Client: A loop methionine, with a phenylalanine nearby, marks this site on the translationally-controlled tumor protein homolog of Drosophila pseudoobscura pseudoobscura.

The target sequence is: MKIFKDIITGDEMFADTYKIKLVDDVVYEVYGKLISREGSEIKLEGANASAEEADEGTDTNVESGVDVVLNHRLVECFAFGDKKSYTLYLKDYMKKVLAKLAEKSPDQVDVFKTNMNKAMKDILGRFKELQFFTGESMDCDGMVALVEYREIDGQSIPVLMFFKHGLEEEKC

The starting 68-residue minibinder is: GLENLTLKEFFGHYRFANKYLKHNPEASEKLKEYRKYFKRLFKRPKDMKTRKKLAKLIIELMAIYEAQ

A model of the two together, with the target as the first chain:
Amino acid sequence: MKIFKDIITGDEMFADTYKIKLVDDVVYEVYGKLISREGSEIKLEGANASAEEADEGTDTNVESGVDVVLNHRLVECFAFGDKKSYTLYLKDYMKKVLAKLAEKSPDQVDVFKTNMNKAMKDILGRFKELQFFTGESMDCDGMVALVEYREIDGQSIPVLMFFKHGLEEEKC
Amino acid sequence: GLENLTLKEFFGHYRFANKYLKHNPEASEKLKEYRKYFKRLFKRPKDMKTRKKLAKLIIELMAIYEAQ
């Protein structure tokens, strides 16, 4: 099993246990699914469990969401209120990844620049449809993954997007 | 007070604290607690116990930031 870790933060982002497509050598598309499962600890530490904690009519032992997000403890990112703020983030992030790429694999630099610029244009064209997720550390200096819901055979499928050159593979 | 912030505002406070304190050992457990309680707040946005805990962590992290 391979784990893909953010080269900037060290956060685990995803694993090779999903359907994965590599687009233009720069974006991993990870095909997820919506799940519900039994959650982890639900009691707050040191709480006096009191009756005024409202019984909202739901069992608190269930967690729901995108499997990749739950499995790798990804956290929704609220830093990007508009295209401009995301563009500034992505350009800065690409500079950091490029610096590392130029050091390790300089023959990939031209393809990275060209194909990431194309990917950025495509992402910005769909900005309103995207959700953004950090790794477990909630560190916006690292990779912010994208989630887009696509209609496939009448089903709404969550597709997660990660930047290949911002990842380090770890065999477990 | 701080317990009434939006999810976006609670995230913004964490982003600031983490940027300046992620390598500060005095902040390490408080940043970890903040991430834990922020995830709980995302599931239960109206939970005032969680909101009060996050508000307290904001104050404590700011105090560490001001002291360095």
């Amino acid at each position: 099993m391979k784990i893909f870790k953010d080269i900037i933060t060290g956060d685990e982002m995803f694993a090779d246990t999903y359907k994965i497509k590599l687009v233009d050598d720069v974006v991993y598309e990870v095909y997820g699914k919506l799940i519900s499962r039994e959650g982890s600890e639900i009691k707050l530490e040191g709480a006096n469990a009191s009756a005024e904690e409202a019984d909202e009519g739901t069992d608190t032992n269930v967690e729901s969401g995108v499997d990749v997000v739950l499995n790798h403890r990804l956290v929704e990112c609220f830093a990007f209120g508009d295209k401009k703020s995301y563009t500034l983030y992505l350009k800065d992030y690409m500079k950091k990844v490029l610096a590392k790429l130029a050091e390790k694999s300089p023959d990939q630099v031209d393809v990275f620049k060209t194909n990431m610029n194309k990917a950025m244009k495509d992402i910005l064209g769909r900005f309103k449809e995207l959700q953004f997720f950090t790794g477990e550390s909630m560190d916006c200096d690292g990779m912010v993954a994208l989630v887009e819901y696509r209609e496939i055979d009448g089903q709404s499928i969550p597709v997660l997007m990660f930047f290949k050159h911002g990842l380090e593979e770890e065999k477990c | 007070g701080l317990e009434n912030l939006t999810l976006k505002e609670f995230f913004g406070h964490y982003r600031f604290a983490n940027k300046y304190l992620k390598h500060n050992p005095e902040a390490s457990e408080k940043l970890k607690e903040y991430r834990k309680y922020f995830k709980r707040l995302f599931k239960r946005p109206k939970d005032m116990k969680t909101r009060k805990k996050l508000a307290k962590l904001i104050i404590e992290l700011m105090a560490i930031y001001e002291a360095q």

Consultant: Every structure and outcome here is predicted, not measured. The binder's first two helices lie against the target's M138 and F78.

Client: The first trial combines K22H, Y37R and K43F. The binder's loop residue K22 forms salt bridges with target D139 and D141, while Y37 and K43 in helix 2 graze target L44 and E63, respectively.

Consultant: Predicted binding is probably weaker, so the start remains the incumbent. The binder shifts, with F43 against target V69 and L70 and R37 brushing target E56. H22 loses the salt bridges, a plausible cost, though no swap is isolated.

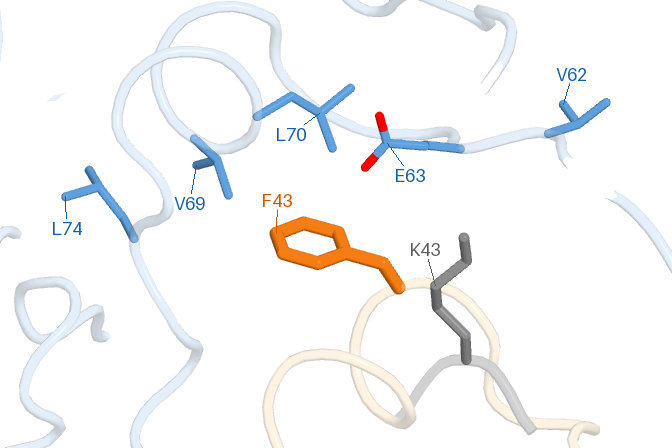
K43F near target E63, V69 and L70, with the old side chain gray, the new one orange and target residues blue. The close-ups each come from a single predicted structure, whose polar contacts are dashed; the text counts only contacts that most of the models share.

Client: What about F11Q, Y14F and E33R? In helix 1, F11 touches target C77, F78, M138 and C140, and Y14 touches M138 and hydrogen-bonds to the target's S137 backbone. E33, in helix 2, lacks a lasting partner.

Consultant: This variant outperforms in silico and becomes the incumbent. In a shifted pose, Q11 hydrogen-bonds to the target backbone at E76 and F78, F14 stays on M138, and R33 pairs with target E52. An amide suits exposed loop backbone and arginine suits an acidic surface, so either may contribute.

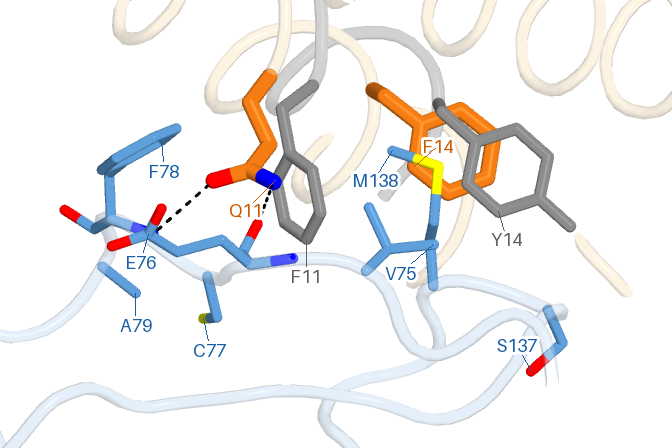
F11Q and Y14F beside target E76, F78, S137 and M138.

Client: And F14I alone, replacing the ring that rests on target M138?

Consultant: It is far less likely to bind, by the model, and has no reliable placement. The shorter, branched isoleucine presumably cannot cover the methionine as a ring does. F14 stays.

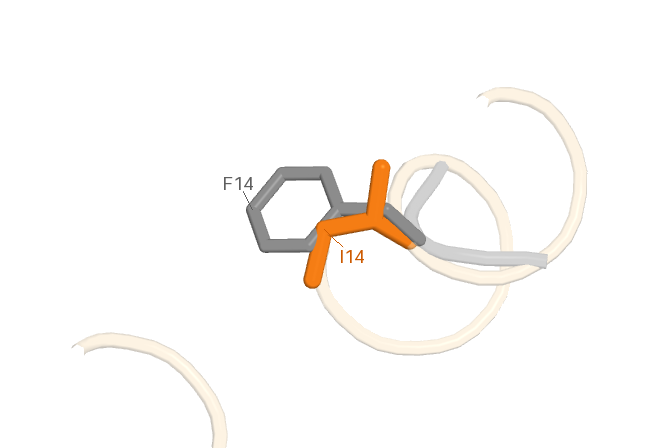
F14I, with the old binder overlaid on the new pose.

Client: Next are R15F and K22R. R15, in helix 1, lies against target A79 and C140, and K22 pairs with target D139 and D141.

Consultant: Predicted binding is about the same, so neither is kept. F15 additionally reaches target C77 and M138, and R22 preserves the salt bridges. The broader packing brings no evident benefit in this pairing.

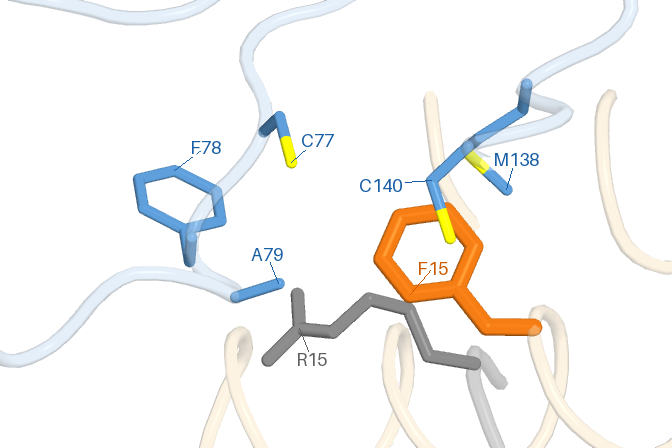
R15F among target C77, A79, M138 and C140.

Client: How does Q11R fare? That glutamine bonds to the backbone of target E76 and F78.

Consultant: It makes a far poorer predicted binder, and Q11 stays. No dependable pose emerges. Arginine is probably too long to reproduce the amide's hydrogen bonds in that space.

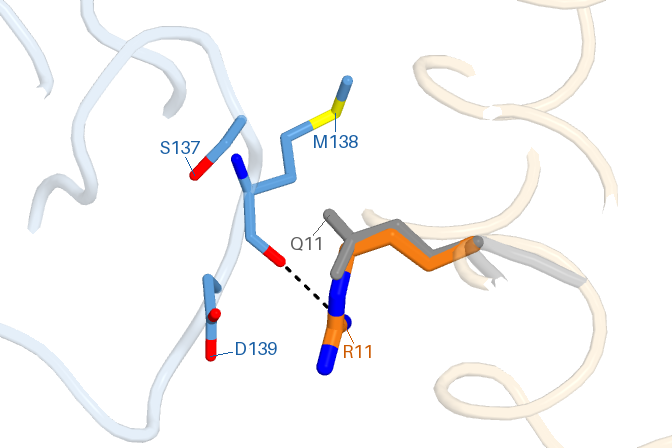
Q11R near target S137, M138 and D139, with the old binder overlaid on the new pose.

Client: What of K36H in helix 2? The incumbent's lysine makes no consistent contact.

Consultant: This design is predicted to bind more tightly and takes over. H36 settles against target L44, as does binder R33, and binder R40 gains a salt bridge to target E41. A compact side chain may cover the leucine better than a mobile lysine.

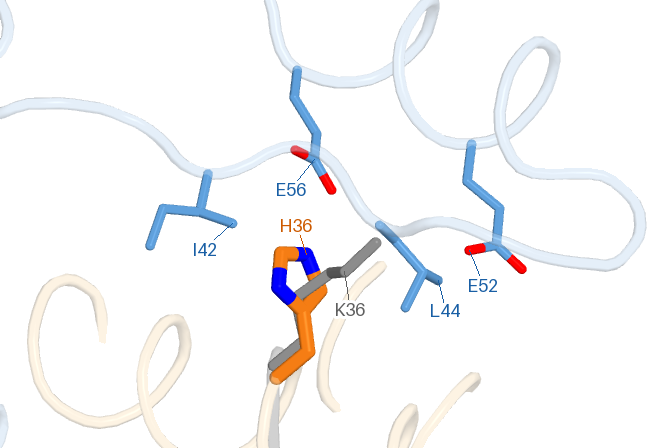
K36H beside target I42, L44, E52 and E56.

Client: Then R35N with Y37H? R35 lies along target S137 and M138, and Y37 hydrogen-bonds to target E52.

Consultant: The pair underperforms by a wide margin in silico and is dropped. Its placement is uncertain. Both side chains get shorter and may no longer reach their partners, but either swap could be responsible.

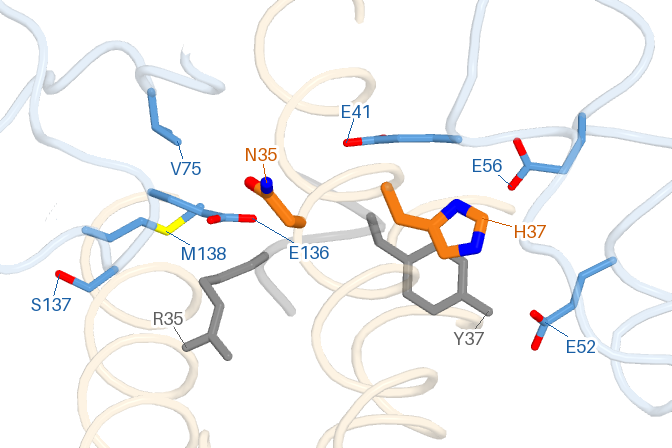
R35N and Y37H with target E52, E56, S137 and M138.

Client: Another trial joins R15Y, E29T and H36W. R15 touches target A79 and C140, E29 in helix 2 skims target E45 through A47, and H36 rests on target L44.

Consultant: It performs about equally in silico, and the incumbent holds. Y15 adds target C77 and M138, and T29 meets target G46. W36 retains L44, reaches target E56 and bonds to the backbone of target I42 and K43. Binder R40 loses its salt bridges to target E41 and E56, perhaps offsetting those gains.

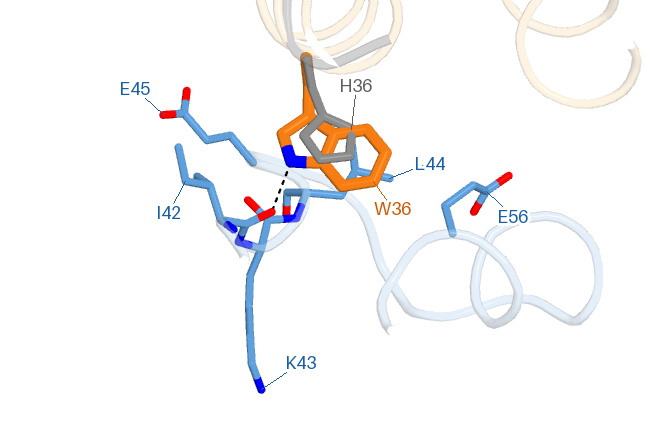
H36W alongside target I42, K43, L44 and E56.

Client: Suppose R15F comes with T50I. R15 still touches target A79 and C140, while T50 in helix 3 has no stable target contact.

Consultant: Predicted binding is stronger, and both carry forward. F15 spreads over target C77, A79, T134, M138 and C140, a largely nonpolar patch suited to a ring. I50 finds no partner. Still, R15F brings no gain alongside K22R, so I50 or the changed background may matter.

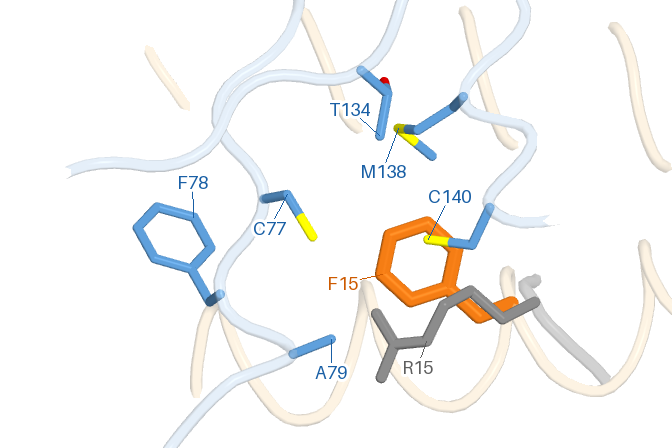
R15F amid target C77, A79, T134, M138 and C140.

Client: What happens with F42I in the binder's helix 2? F42 leans on target E76 and F78.

Consultant: That gives a better predicted binder, the new incumbent. Binder I42 keeps only F78, while binder L7 also reaches F78 and Q11 regains target C77. Less bulk may let helix 1 sit more snugly.

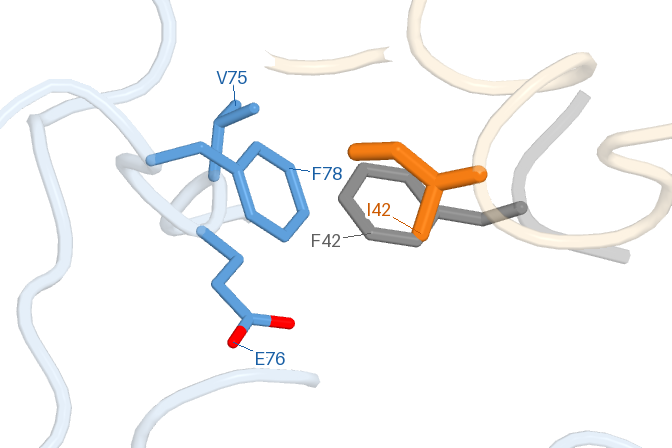
F42I next to target V75, E76 and F78.

Client: And H36N, where histidine covers target L44?

Consultant: Predicted binding hardly changes, so H36 remains. N36 touches target L44 and E45, suggesting that this contact needs no ring.

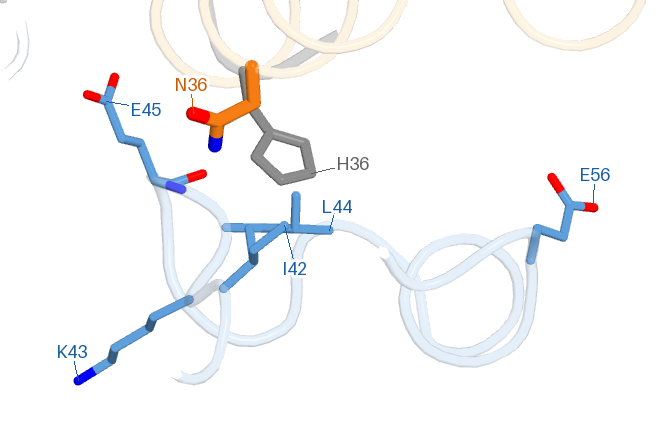
H36N near target L44 and E45.

Client: Consider K8S, K22R and R33E. K8 in helix 1 touches target F78, and K22 pairs with target D139 and D141. R33 now contacts target L44 and N48, bonding to the latter's backbone.

Consultant: The variant is predicted to bind slightly more weakly and is set aside. S8 stays on F78 and bonds to its backbone, R22 keeps the salt bridges, and E33 retains only L44. Binder F15 loses target T134, and binder K49 loses target D55. The contacts single out no cause.

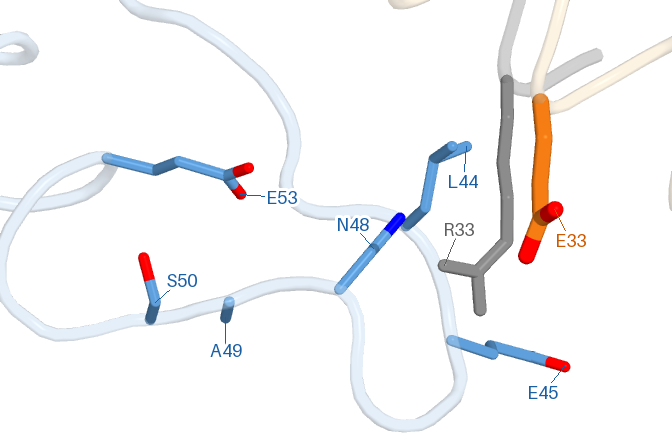
R33E beside target L44, E45, N48 and E53.

Client: What if R33E accompanies F14Y? R33 has those same partners, and F14 sits on target M138.

Consultant: It is about as likely to bind, by the model, and the incumbent stands. Y14 keeps M138 and bonds to the target's S137 backbone, E33 touches target L44, and binder H36 gains target E52. The T134 and D55 contacts vanish here too, so their loss alone seems unlikely to explain the previous dip.

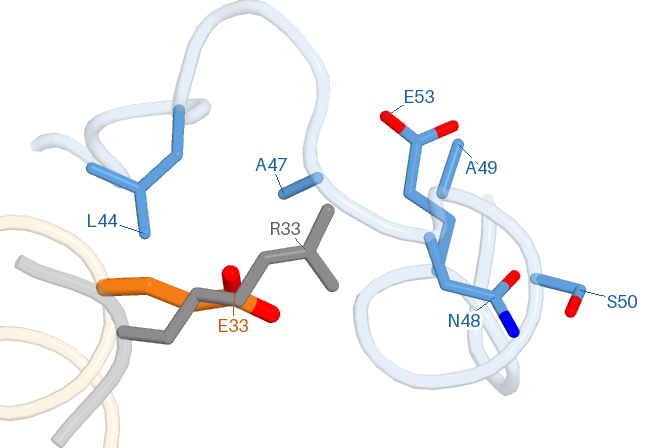
R33E with target L44, A47, N48 and E53.

Client: How about I42V, at the binder isoleucine touching target F78?

Consultant: The two are roughly level in silico, and isoleucine stays. Valine still reaches F78, so a small branched side chain appears sufficient.

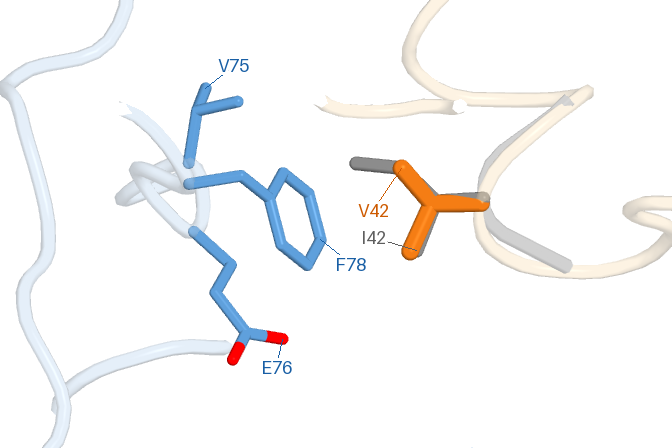
I42V by target V75, E76 and F78.

Client: And H36Y with K49Q? H36 contacts target L44, and K49 in helix 3 forms a salt bridge with target D55.

Consultant: Predicted binding is essentially unchanged, so neither is adopted. Y36 keeps L44 and hydrogen-bonds to target E56, while Q49 only brushes D55. The salt bridge may be dispensable, or the new contacts may compensate.

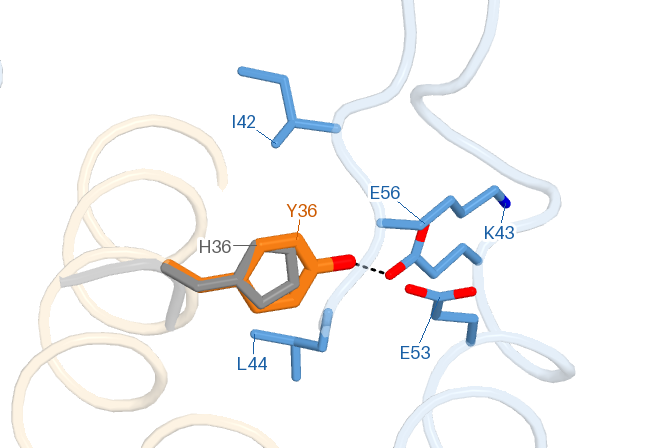
H36Y near target L44, E53 and E56.

Client: Which design ranks highest overall?

Consultant: The one carrying F11Q, Y14F, R15F, E33R, K36H, F42I and T50I. It is predicted to bind far more tightly than the start, with a confidently modelled interface.

Its sequence is: GLENLTLKEFQGHFFFANKYLKHNPEASEKLKRYRHYFKRLIKRPKDMKIRKKLAKLIIELMAIYEAQ

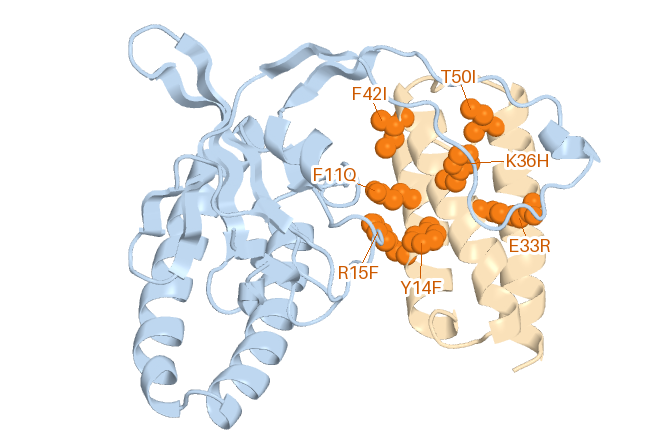
The final complex, with the target pale blue, the binder pale orange and side chains that differ from the start as orange spheres.

Client: So what does this target want from a binder?

Consultant: The predictions favor an aromatic ring at binder position 14 against target M138, glutamine at 11 for the target's loop backbone, and isoleucine or valine at 42 on target F78. Phenylalanine at 15 fits the nonpolar patch, though its own benefit is unresolved. Position 36 does best touching target L44, which several side chains manage. A positive charge at 22, facing target D139 and D141, is probably worth keeping, while 33 seems more tolerant. The predictions argue most strongly against isoleucine at 14, arginine at 11, and shortening 35 and 37 together.